# Mutating a minibinder against Drosophila grimshawi GH23024

The target was GH23024 from Drosophila grimshawi, possibly a single domain of the protein: MLELQTLNIEYVRKLKAAQSGLKESDEFQPSSCLPFGSTTGIYRIKLSGMDTFYGPCDARFAGCGWMVIQRRMDDSVNFYRNWSDYRLGFGALKGEFFLGLEKLHRLTARQRYELYVHLEDLEGNIRYAHYDTFSIGSEQTS

The starting design was a 64-residue minibinder: MRLDDLERGEDGESVVRGFLFGLDYEDEDGDRVRPVFLIRPSESDDPDDPDSRTLHLDPWAIPR

Folding the sequences together gives this model.
Amino acid sequence: MLELQTLNIEYVRKLKAAQSGLKESDEFQPSSCLPFGSTTGIYRIKLSGMDTFYGPCDARFAGCGWMVIQRRMDDSVNFYRNWSDYRLGFGALKGEFFLGLEKLHRLTARQRYELYVHLEDLEGNIRYAHYDTFSIGSEQTS
Amino acid sequence: MRLDDLERGEDGESVVRGFLFGLDYEDEDGDRVRPVFLIRPSESDDPDDPDSRTLHLDPWAIPR
């Protein structure tokens, strides 16, 4: 015979597991979007030798495991910015933004990255460019 | 940057001049496009594939 206390405990465990999954994003700090699969969201990313940062993972354009590094959509963000802004990143991760050249260098220097560029005009025509290997030079080697 | 400038890396390791990021893009008809740039770790590693497309940008060497 099932106890009322046992049923409540199991229900609470399922809720805590779901909450723990959400909380795990703050303590689970992978080096890329790959572990998040088809999930679209903003997650903390940890690369050795730099502070954590928020990386927007998006599966709606090129499939699973892709990180958005620049998005244009509604002209809400001014992209005529100084060098410091391009180095560090700017904009809003849920809207228009650029991730930052330092982050891009660190990401693409630690392992091979591919690049996908989604191009959509105002009439809804979609094109893309894909590069099997993408990298950004470091400021120090220039 | 024009759309053609981004797609011209077909011959391999071409360095695109100018600010690739942050530019307004136009298609071949002159219509504005709104690019989304995405990256992902490559799980396939075949650097000797002649059909492989490579893009290396050195924005620090480009005039600001």
């Amino acid at each position: 015979m099932l106890e009322l206390q046992t049923l409540n405990i199991e229900y609470v465990r399922k809720l805590k597991a779901a909450q723990s999954g959400l909380k795990e994003s703050d303590e689970f700090q992978p080096s890329s979007c790959l572990p998040f699969g088809s999930t679209t969201g903003i997650y903390r990313i940890k690369l050795s030798g730099m502070d954590t940062f928020y990386g927007p993972c998006d599966a709606r354009f090129a499939g699973c495991g892709w990180m958005v590094i620049q998005r244009r959509m509604d002209d809400s963000v001014n992209f005529y910015r100084n060098w410091s802004d391009y180095r560090l990143g700017f904009g809003a991760l849920k809207g228009e933004f650029f991730l930052g050249l330092e982050k891009l260098h660190r990401l693409t220097a630690r392992q091979r990255y591919e690049l996908y560029v989604h191009l959509e005009d105002l009439e809804g025509n979609i094109r893309y460019a894909h590069y099997d290997t993408f990298s950004i030079g470091s400021e120090q080697t220039s | 940057m024009r759309l053609d400038d981004l797609e011209r890396g077909e011959d391999g390791e071409s360095v695109v001049r100018g600010f690739l990021f942050g530019l307004d893009y136009e298609d071949e008809d002159g219509d504005r496009v709104r690019p989304v740039f995405l990256i992902r770790p490559s799980e396939s590693d075949d650097p000797d594939d002649p059909d492989s497309r490579t893009l290396h940008l050195d924005p620090w060497a480009i005039p600001r």

The site consisted largely of target strands. The binder's second strand, Val33 to Pro41, paired with target Met67 to Arg72 on one side and target Glu114 to Glu120 on the other. Its third strand, Arg53 to Leu57, ran along target Asp132 to Gly137. The binder's helix reached hydrophobic target residues including Trp83 and Phe98, while its loops met charged ones such as Asp75 and Arg112.

All structures and outcomes here were computed from predicted interfaces, not measured. Each round mutated the running best, initially the starting design, and was judged against it.

## Round 1: Ser52Ala

Ser52Ala was about level with the running best by the score and was not kept. The binder's loop serine had only grazed target Asp132, and alanine rested against the same residue, suggesting that the hydroxyl contributed little in this design.

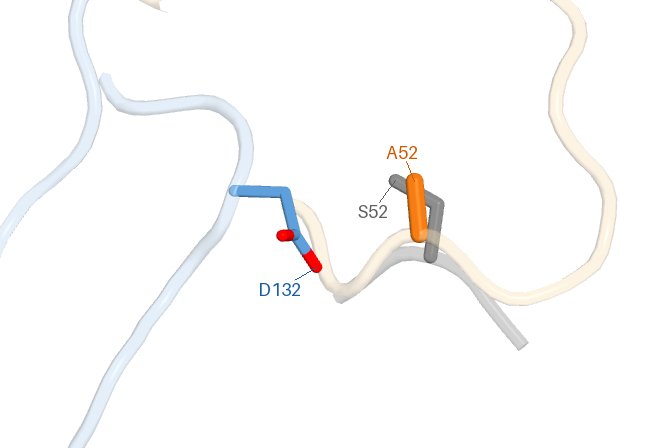
Ser52Ala beside target Asp132, with the old side chain in gray, the new one in orange and the target in blue. Throughout, dashed lines are the polar contacts of just the one model drawn; the text follows the consensus of the predictions, so the two can differ.

## Round 2: Leu3Ala, Arg40Glu and Pro41Glu

Together, Leu3Ala, Arg40Glu and Pro41Glu were far inferior by the score, and the variant could not be placed reliably. In the binder's strands, Leu3 had touched target Leu119 and Arg127, Arg40 had formed a salt bridge with target Glu114, and Pro41 had nestled against target Leu34 and Tyr113. Lost packing and repulsion from Glu114 were plausible causes, but no mutation could be singled out.

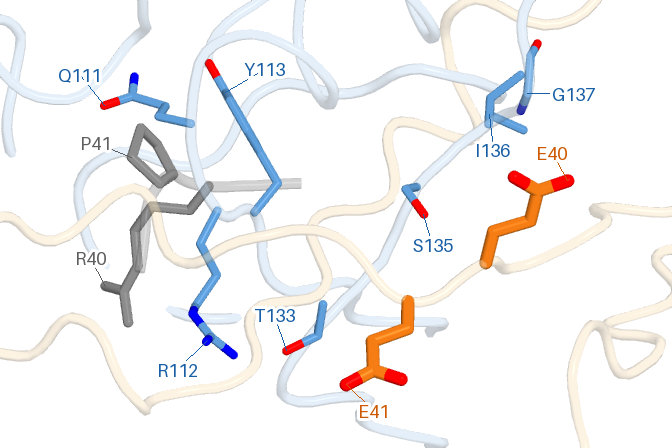
Arg40Glu and Pro41Glu laid onto the earlier pose, with target Gln111, Arg112, Tyr113 and Thr133.

## Round 3: Arg34Leu

Arg34Leu left the score essentially unchanged and was set aside. In the second strand, leucine gave up arginine's salt bridge to target Asp75 and hydrogen bond to target Met73. It kept the backbone pairing with target Glu120 and added contact with target Leu122, so nonpolar packing may have offset the polar losses.

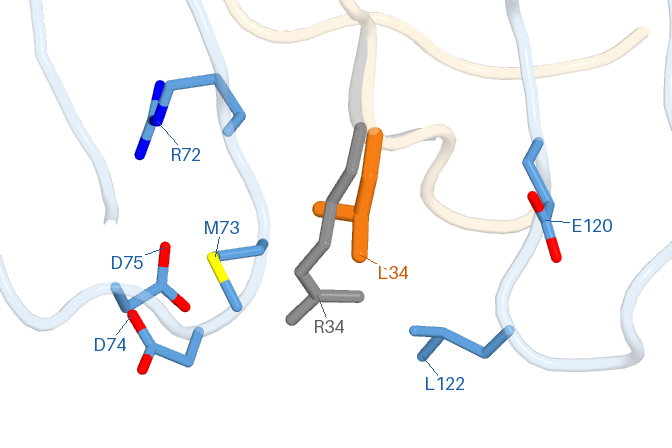
Arg34Leu among target Arg72, Met73, Asp75, Glu120 and Leu122.

## Round 4: Arg40Tyr

Arg40Tyr was neither superior nor inferior by the score, so arginine stayed. Tyrosine preserved this strand position's contacts with target Leu34, Gly65 and Trp66 and its backbone pairing with target Glu114. The salt bridge to Glu114 and hydrogen bond to target Cys64 disappeared, implying that they were dispensable when a large side chain filled the space.

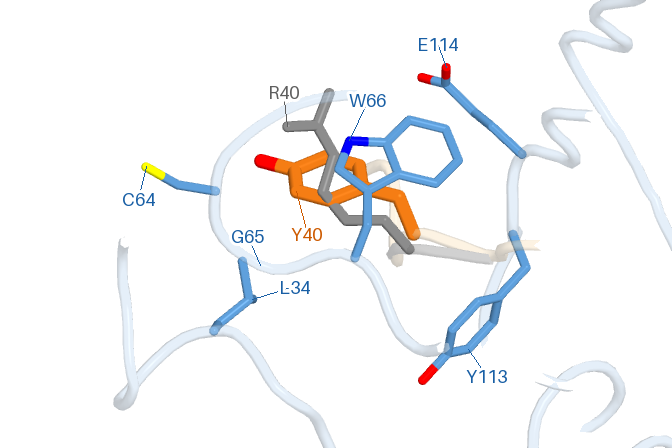
Arg40Tyr beside target Leu34, Gly65, Trp66 and Glu114.

## Round 5: Pro41Ala, Ser52Asn and Leu55Asn

The combination of Pro41Ala, Ser52Asn and Leu55Asn was inferior by the score. Binder Ala41 no longer reached target Ser32, although binder Asn52 gained a hydrogen bond to target Arg112. In the third strand, Asn55 lost leucine's contacts with target Tyr131 and Phe134, and some backbone pairing went too. A polar amide probably suited those aromatic rings poorly, though its effect was not isolated.

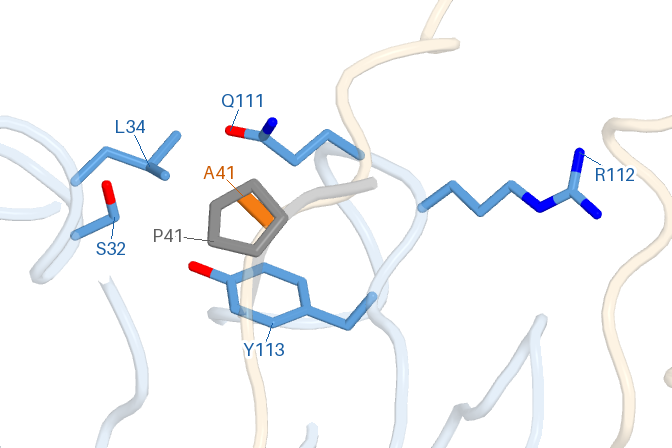
Pro41Ala with target Ser32, Leu34, Gln111 and Tyr113.

## Round 6: Trp60Glu

Trp60Glu was superior by the score and became the running best. The loop tryptophan had spread across target Trp83, Arg87, Leu101 and Glu139, among others, whereas glutamate touched only Glu139. This contact between two acids did not explain the gain. The cause may have lain in the binder's helix, where Phe19 now met target Leu119 and Leu20 met target Gln70 and Phe98, although binder Phe21 lost some packing.

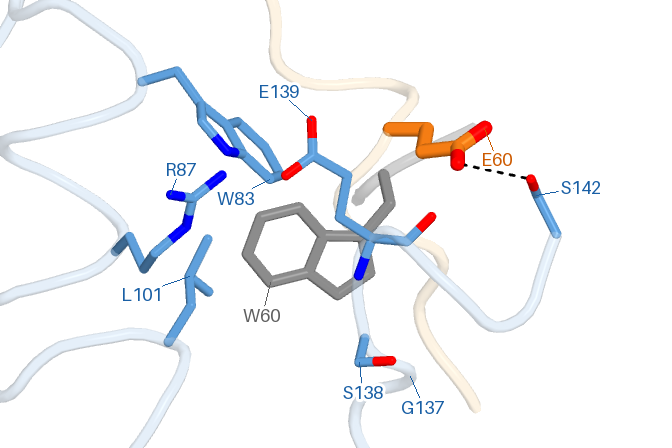
Trp60Glu with target Trp83, Arg87, Leu101 and Glu139.

## Round 7: Arg32Pro, Ser44Arg and Asp46Pro

Added to the Glu60 design, Arg32Pro, Ser44Arg and Asp46Pro were inferior by the score. In the binder's loops, Arg44 and Pro46 both gained contact with target Arg112, but Pro32 lost the salt bridge to target Asp75. The helix contacts acquired in round 6 also vanished, and these losses may have outweighed the additions.

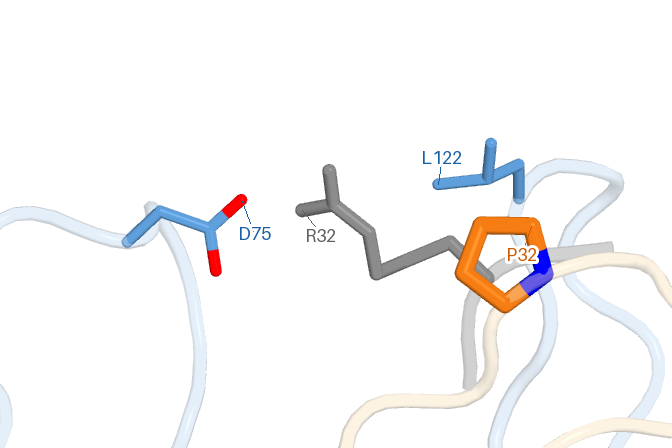
Arg32Pro beside target Asp75 and Leu122.

## Round 8: Leu3Ile, Gly9Ala and Glu43Leu

By the score, the variant carrying Leu3Ile, Gly9Ala and Glu43Leu was inferior. Ile3, in the binder's first strand, added contact with target Leu119, while binder loop residues Ala9 and Leu43 merely brushed target Tyr131 and Glu114, respectively. The helix lost contact with target Leu119 and Phe98, a possible cause that could not be traced to one mutation.

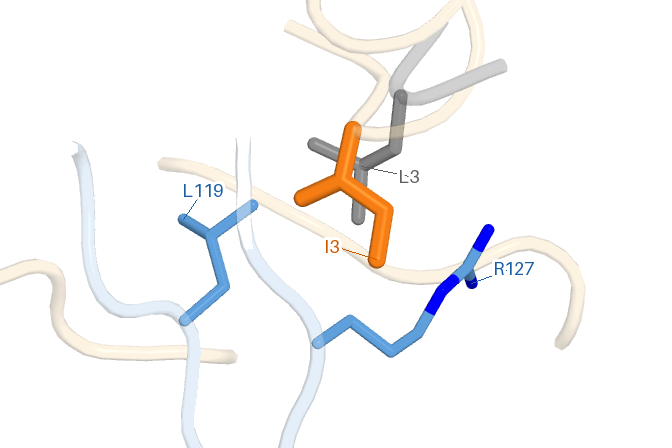
Leu3Ile beside target Leu119 and Arg127.

## Round 9: Arg32Pro

Arg32Pro alone was inferior by the score. Proline removed the loop's salt bridge to target Asp75 and only skimmed target Asp121 and Leu122. This mutation was therefore harmful without its round 7 partners, perhaps because it removed a positive charge near target acids or constrained the backbone.

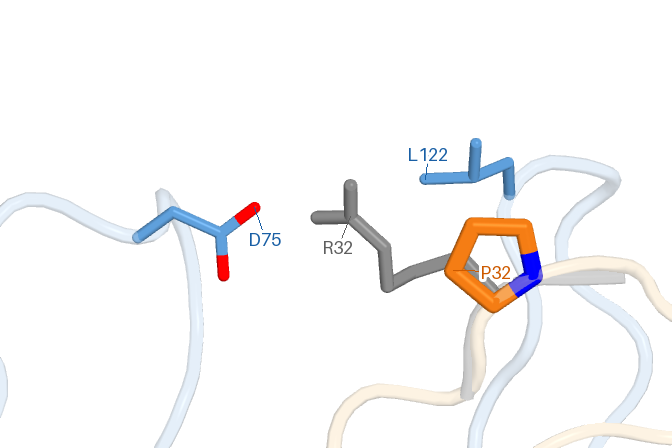
The single mutation Arg32Pro with target Asp75 and Leu122.

## Round 10: Ser44Met

Ser44Met proved inferior by the score. Neither serine nor methionine made a lasting target contact from this loop, so local contacts offered no explanation. Farther away, binder Leu6 lost contact with target Ala129 and the helix rearranged its contacts.

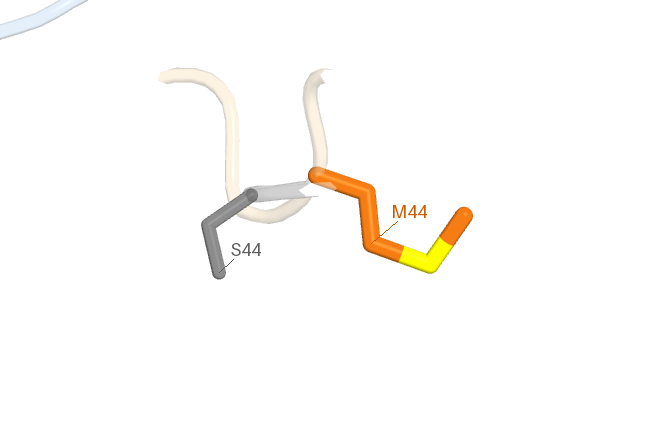
Ser44Met, with the old binder laid onto the new pose and no target residue near enough to draw.

## Round 11: Leu20Met

With Leu20Met, the design was inferior by the score. The helical leucine had leaned on target Phe98 while its backbone hydrogen-bonded to target Gln70, and methionine maintained neither interaction. Both side chains are hydrophobic, so leucine's branched, less flexible shape probably mattered.

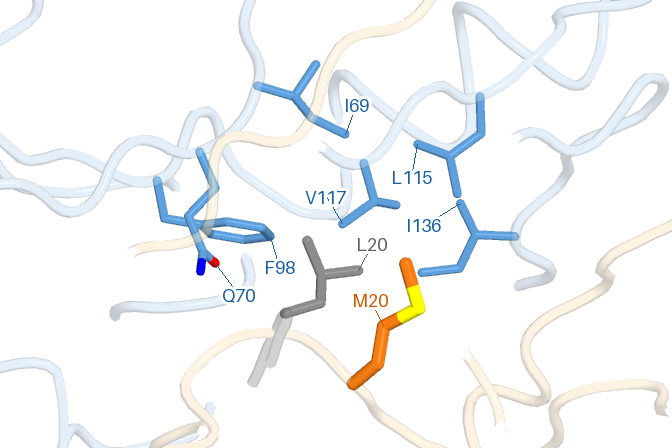
Leu20Met with target Ile69, Gln70, Phe98 and Val117.

## Round 12: Glu60Leu

Glu60Leu was inferior by the score, and glutamate stayed. Leucine lost the loop's contact with target Glu139 and found no other partner, while the helix lost links to target Leu119 and Gln70 gained in round 6. Since glutamate outperformed both tryptophan and leucine, this position may have favored a side chain that is readily solvated.

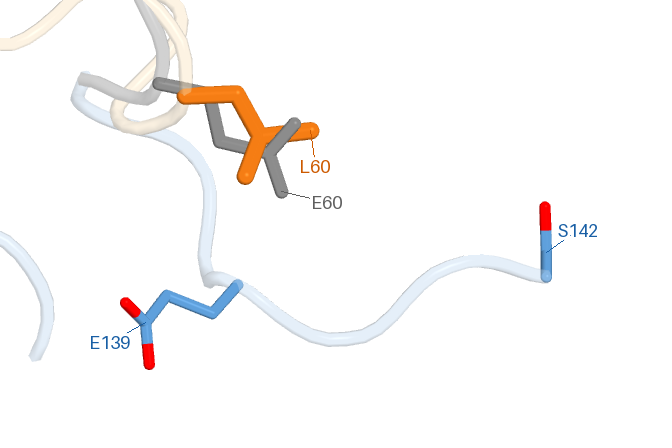
Glu60Leu beside target Glu139 and Ser142.

## Round 13: Asp24Ser, Arg40Phe and Pro41Ala

Asp24Ser, Arg40Phe and Pro41Ala were jointly far inferior by the score, and no dependable bound arrangement emerged. Binder loop residue Asp24 had lacked a stable partner, whereas binder Arg40 and Pro41 had engaged target Leu34, Trp66, Tyr113 and Glu114. Tyrosine at 40 had been tolerated, and a variant with alanine at 41 had still docked. Changing both neighbors may have loosened the strand's end, though a role for Asp24Ser remained possible.

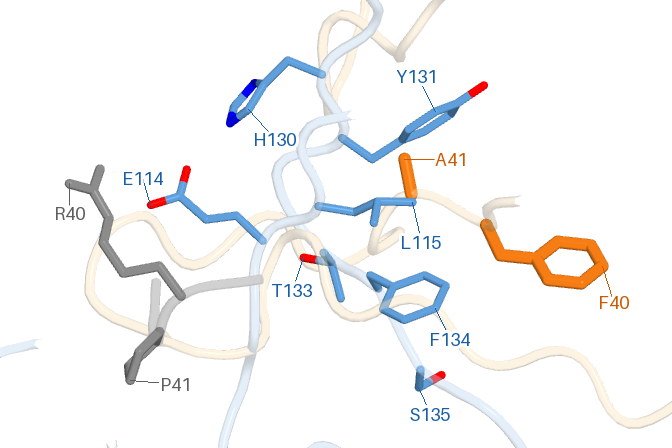
Arg40Phe and Pro41Ala laid onto the earlier pose, with target Glu114, Leu115, Tyr131 and Phe134.

## Round 14: Pro59Ser

Pro59Ser was far inferior by the score. Just beyond the third strand, proline had lain against target Trp83, Ile136, Gly137 and Ser138, of which serine retained only Gly137. The ring likely supplied both a nonpolar surface and a fixed bend that a small, polar residue could not reproduce.

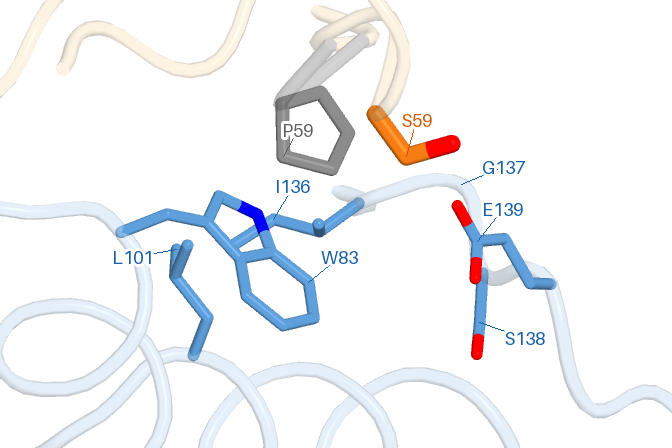
Pro59Ser with target Trp83, Ile136, Gly137 and Ser138.

## Round 15: Asp5Glu, Tyr25Arg and Asp46Pro

Together, Asp5Glu, Tyr25Arg and Asp46Pro were superior by the score, and all joined Glu60 in the running best. Binder Glu5 reached target Tyr128 where the shorter aspartate had lacked a partner, and binder Leu3 moved from target Arg127 to Ile126 and Tyr128.

In the binder's loops, Tyr25 had only grazed target Arg72. Arginine lay against it despite their like charges and formed a salt bridge with target Asp75, while binder Pro46 added contact with target Arg112. Any of these changes might have helped, and Asp46Pro had also appeared in the inferior variant of round 7.

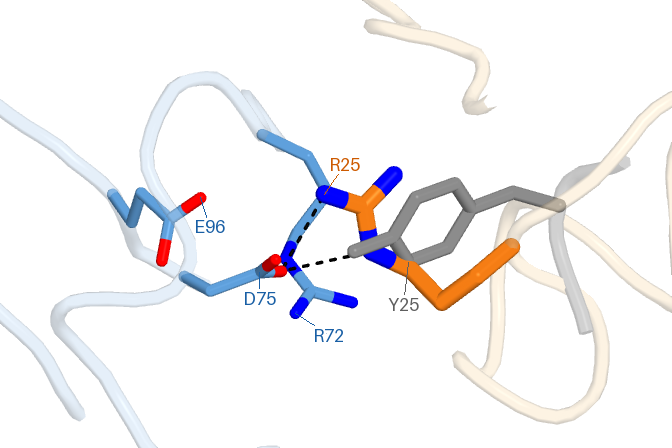
Tyr25Arg among target Arg72, Asp75 and Glu96.

## Round 16: Gly12Ala, Phe19Tyr and Ser42Ala

Gly12Ala, Phe19Tyr and Ser42Ala gave a design that was inferior by the score. In the helix, Ala12 still brushed target Tyr131 and Tyr19 kept the contacts with target Gln70 and Leu119. Binder loop residue Ala42 preserved backbone pairing with target Arg112 but lost serine's additional hydrogen bond to it. That loss may have contributed, as may a broken salt bridge between binder Glu28 and target Arg127.

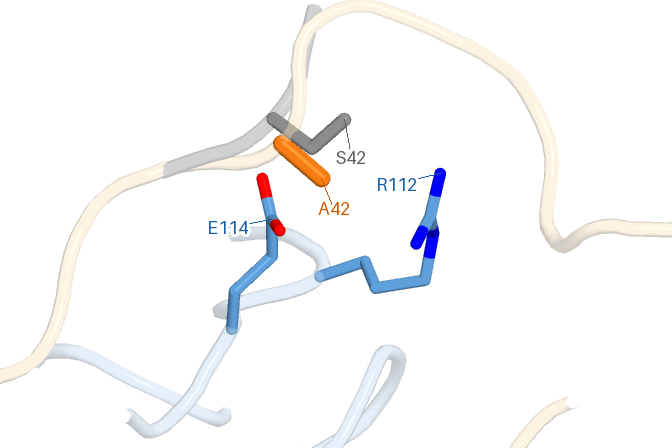
Ser42Ala beside target Arg112 and Glu114.

## Round 17: Asp31Arg, Phe37Leu and Leu55Val

The set Asp31Arg, Phe37Leu and Leu55Val was inferior by the score. Binder loop residue Arg31 replaced a like-charge encounter with a salt bridge to target Asp121. In the binder's strands, Leu37 kept phenylalanine's partners and added target Leu115, while Val55 still touched target Tyr131 and Phe134. These contacts did not explain the decline, although the smaller side chains may have filled their spaces less completely.

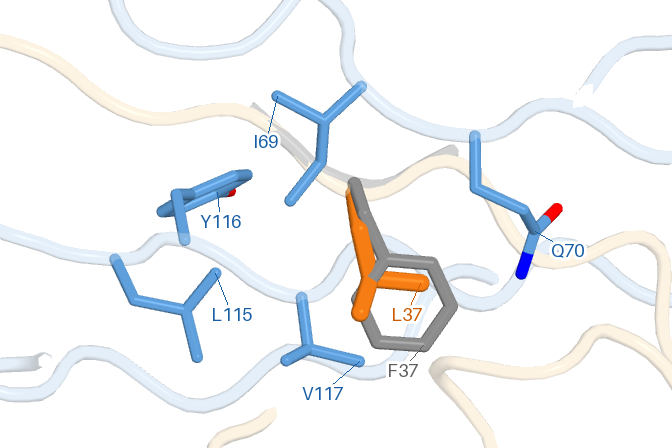
Phe37Leu with target Ile69, Gln70, Leu115 and Val117.

## The resulting design

The overall best came from round 15 and carried Asp5Glu, Tyr25Arg, Asp46Pro and Trp60Glu. It was far superior to the start by the score, and its interface was predicted with confidence.

Its sequence was: MRLDELERGEDGESVVRGFLFGLDREDEDGDRVRPVFLIRPSESDPPDDPDSRTLHLDPEAIPR

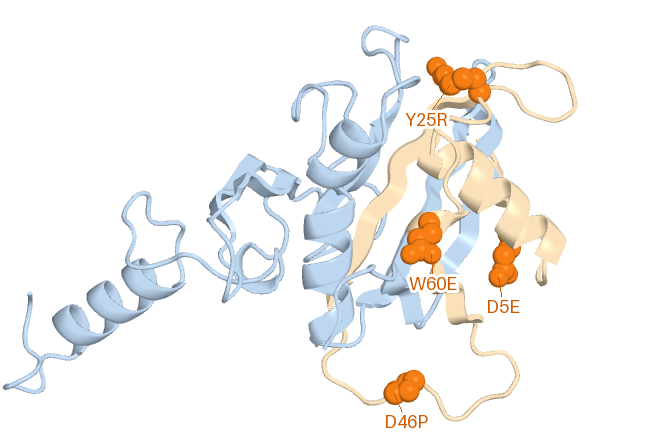
The whole final complex, with the target in pale blue, the binder in pale orange and the mutated side chains as orange spheres.

## What this target wants from a binder

The predictions favored strands that paired with the target's backbone and covered its hydrophobic side chains. Binder Phe37 and Ile39 met target Ile69, binder Val36 and Leu38 met target Phe61, and binder Leu55 and Leu57 met target Phe134. Binder positions 34 and 40 tolerated leucine and tyrosine, respectively, which preserved packing and backbone pairing.

Around this core, single mutations supported leucine at binder position 20 against target Phe98, arginine at 32 near target Asp75, serine over methionine at 44, glutamate at 60 and especially proline at 59 beside target Ile136. Binder Glu5, Arg25 and Pro46 were favored as a group.

The predictions argued against proline at binder position 32, methionine at 20, serine at 59 and large hydrophobic residues at 60. Replacing binder Pro41 or Leu55 also looked risky, although both were changed only in combinations. Added contacts or salt bridges alone did not ensure a better predicted interface.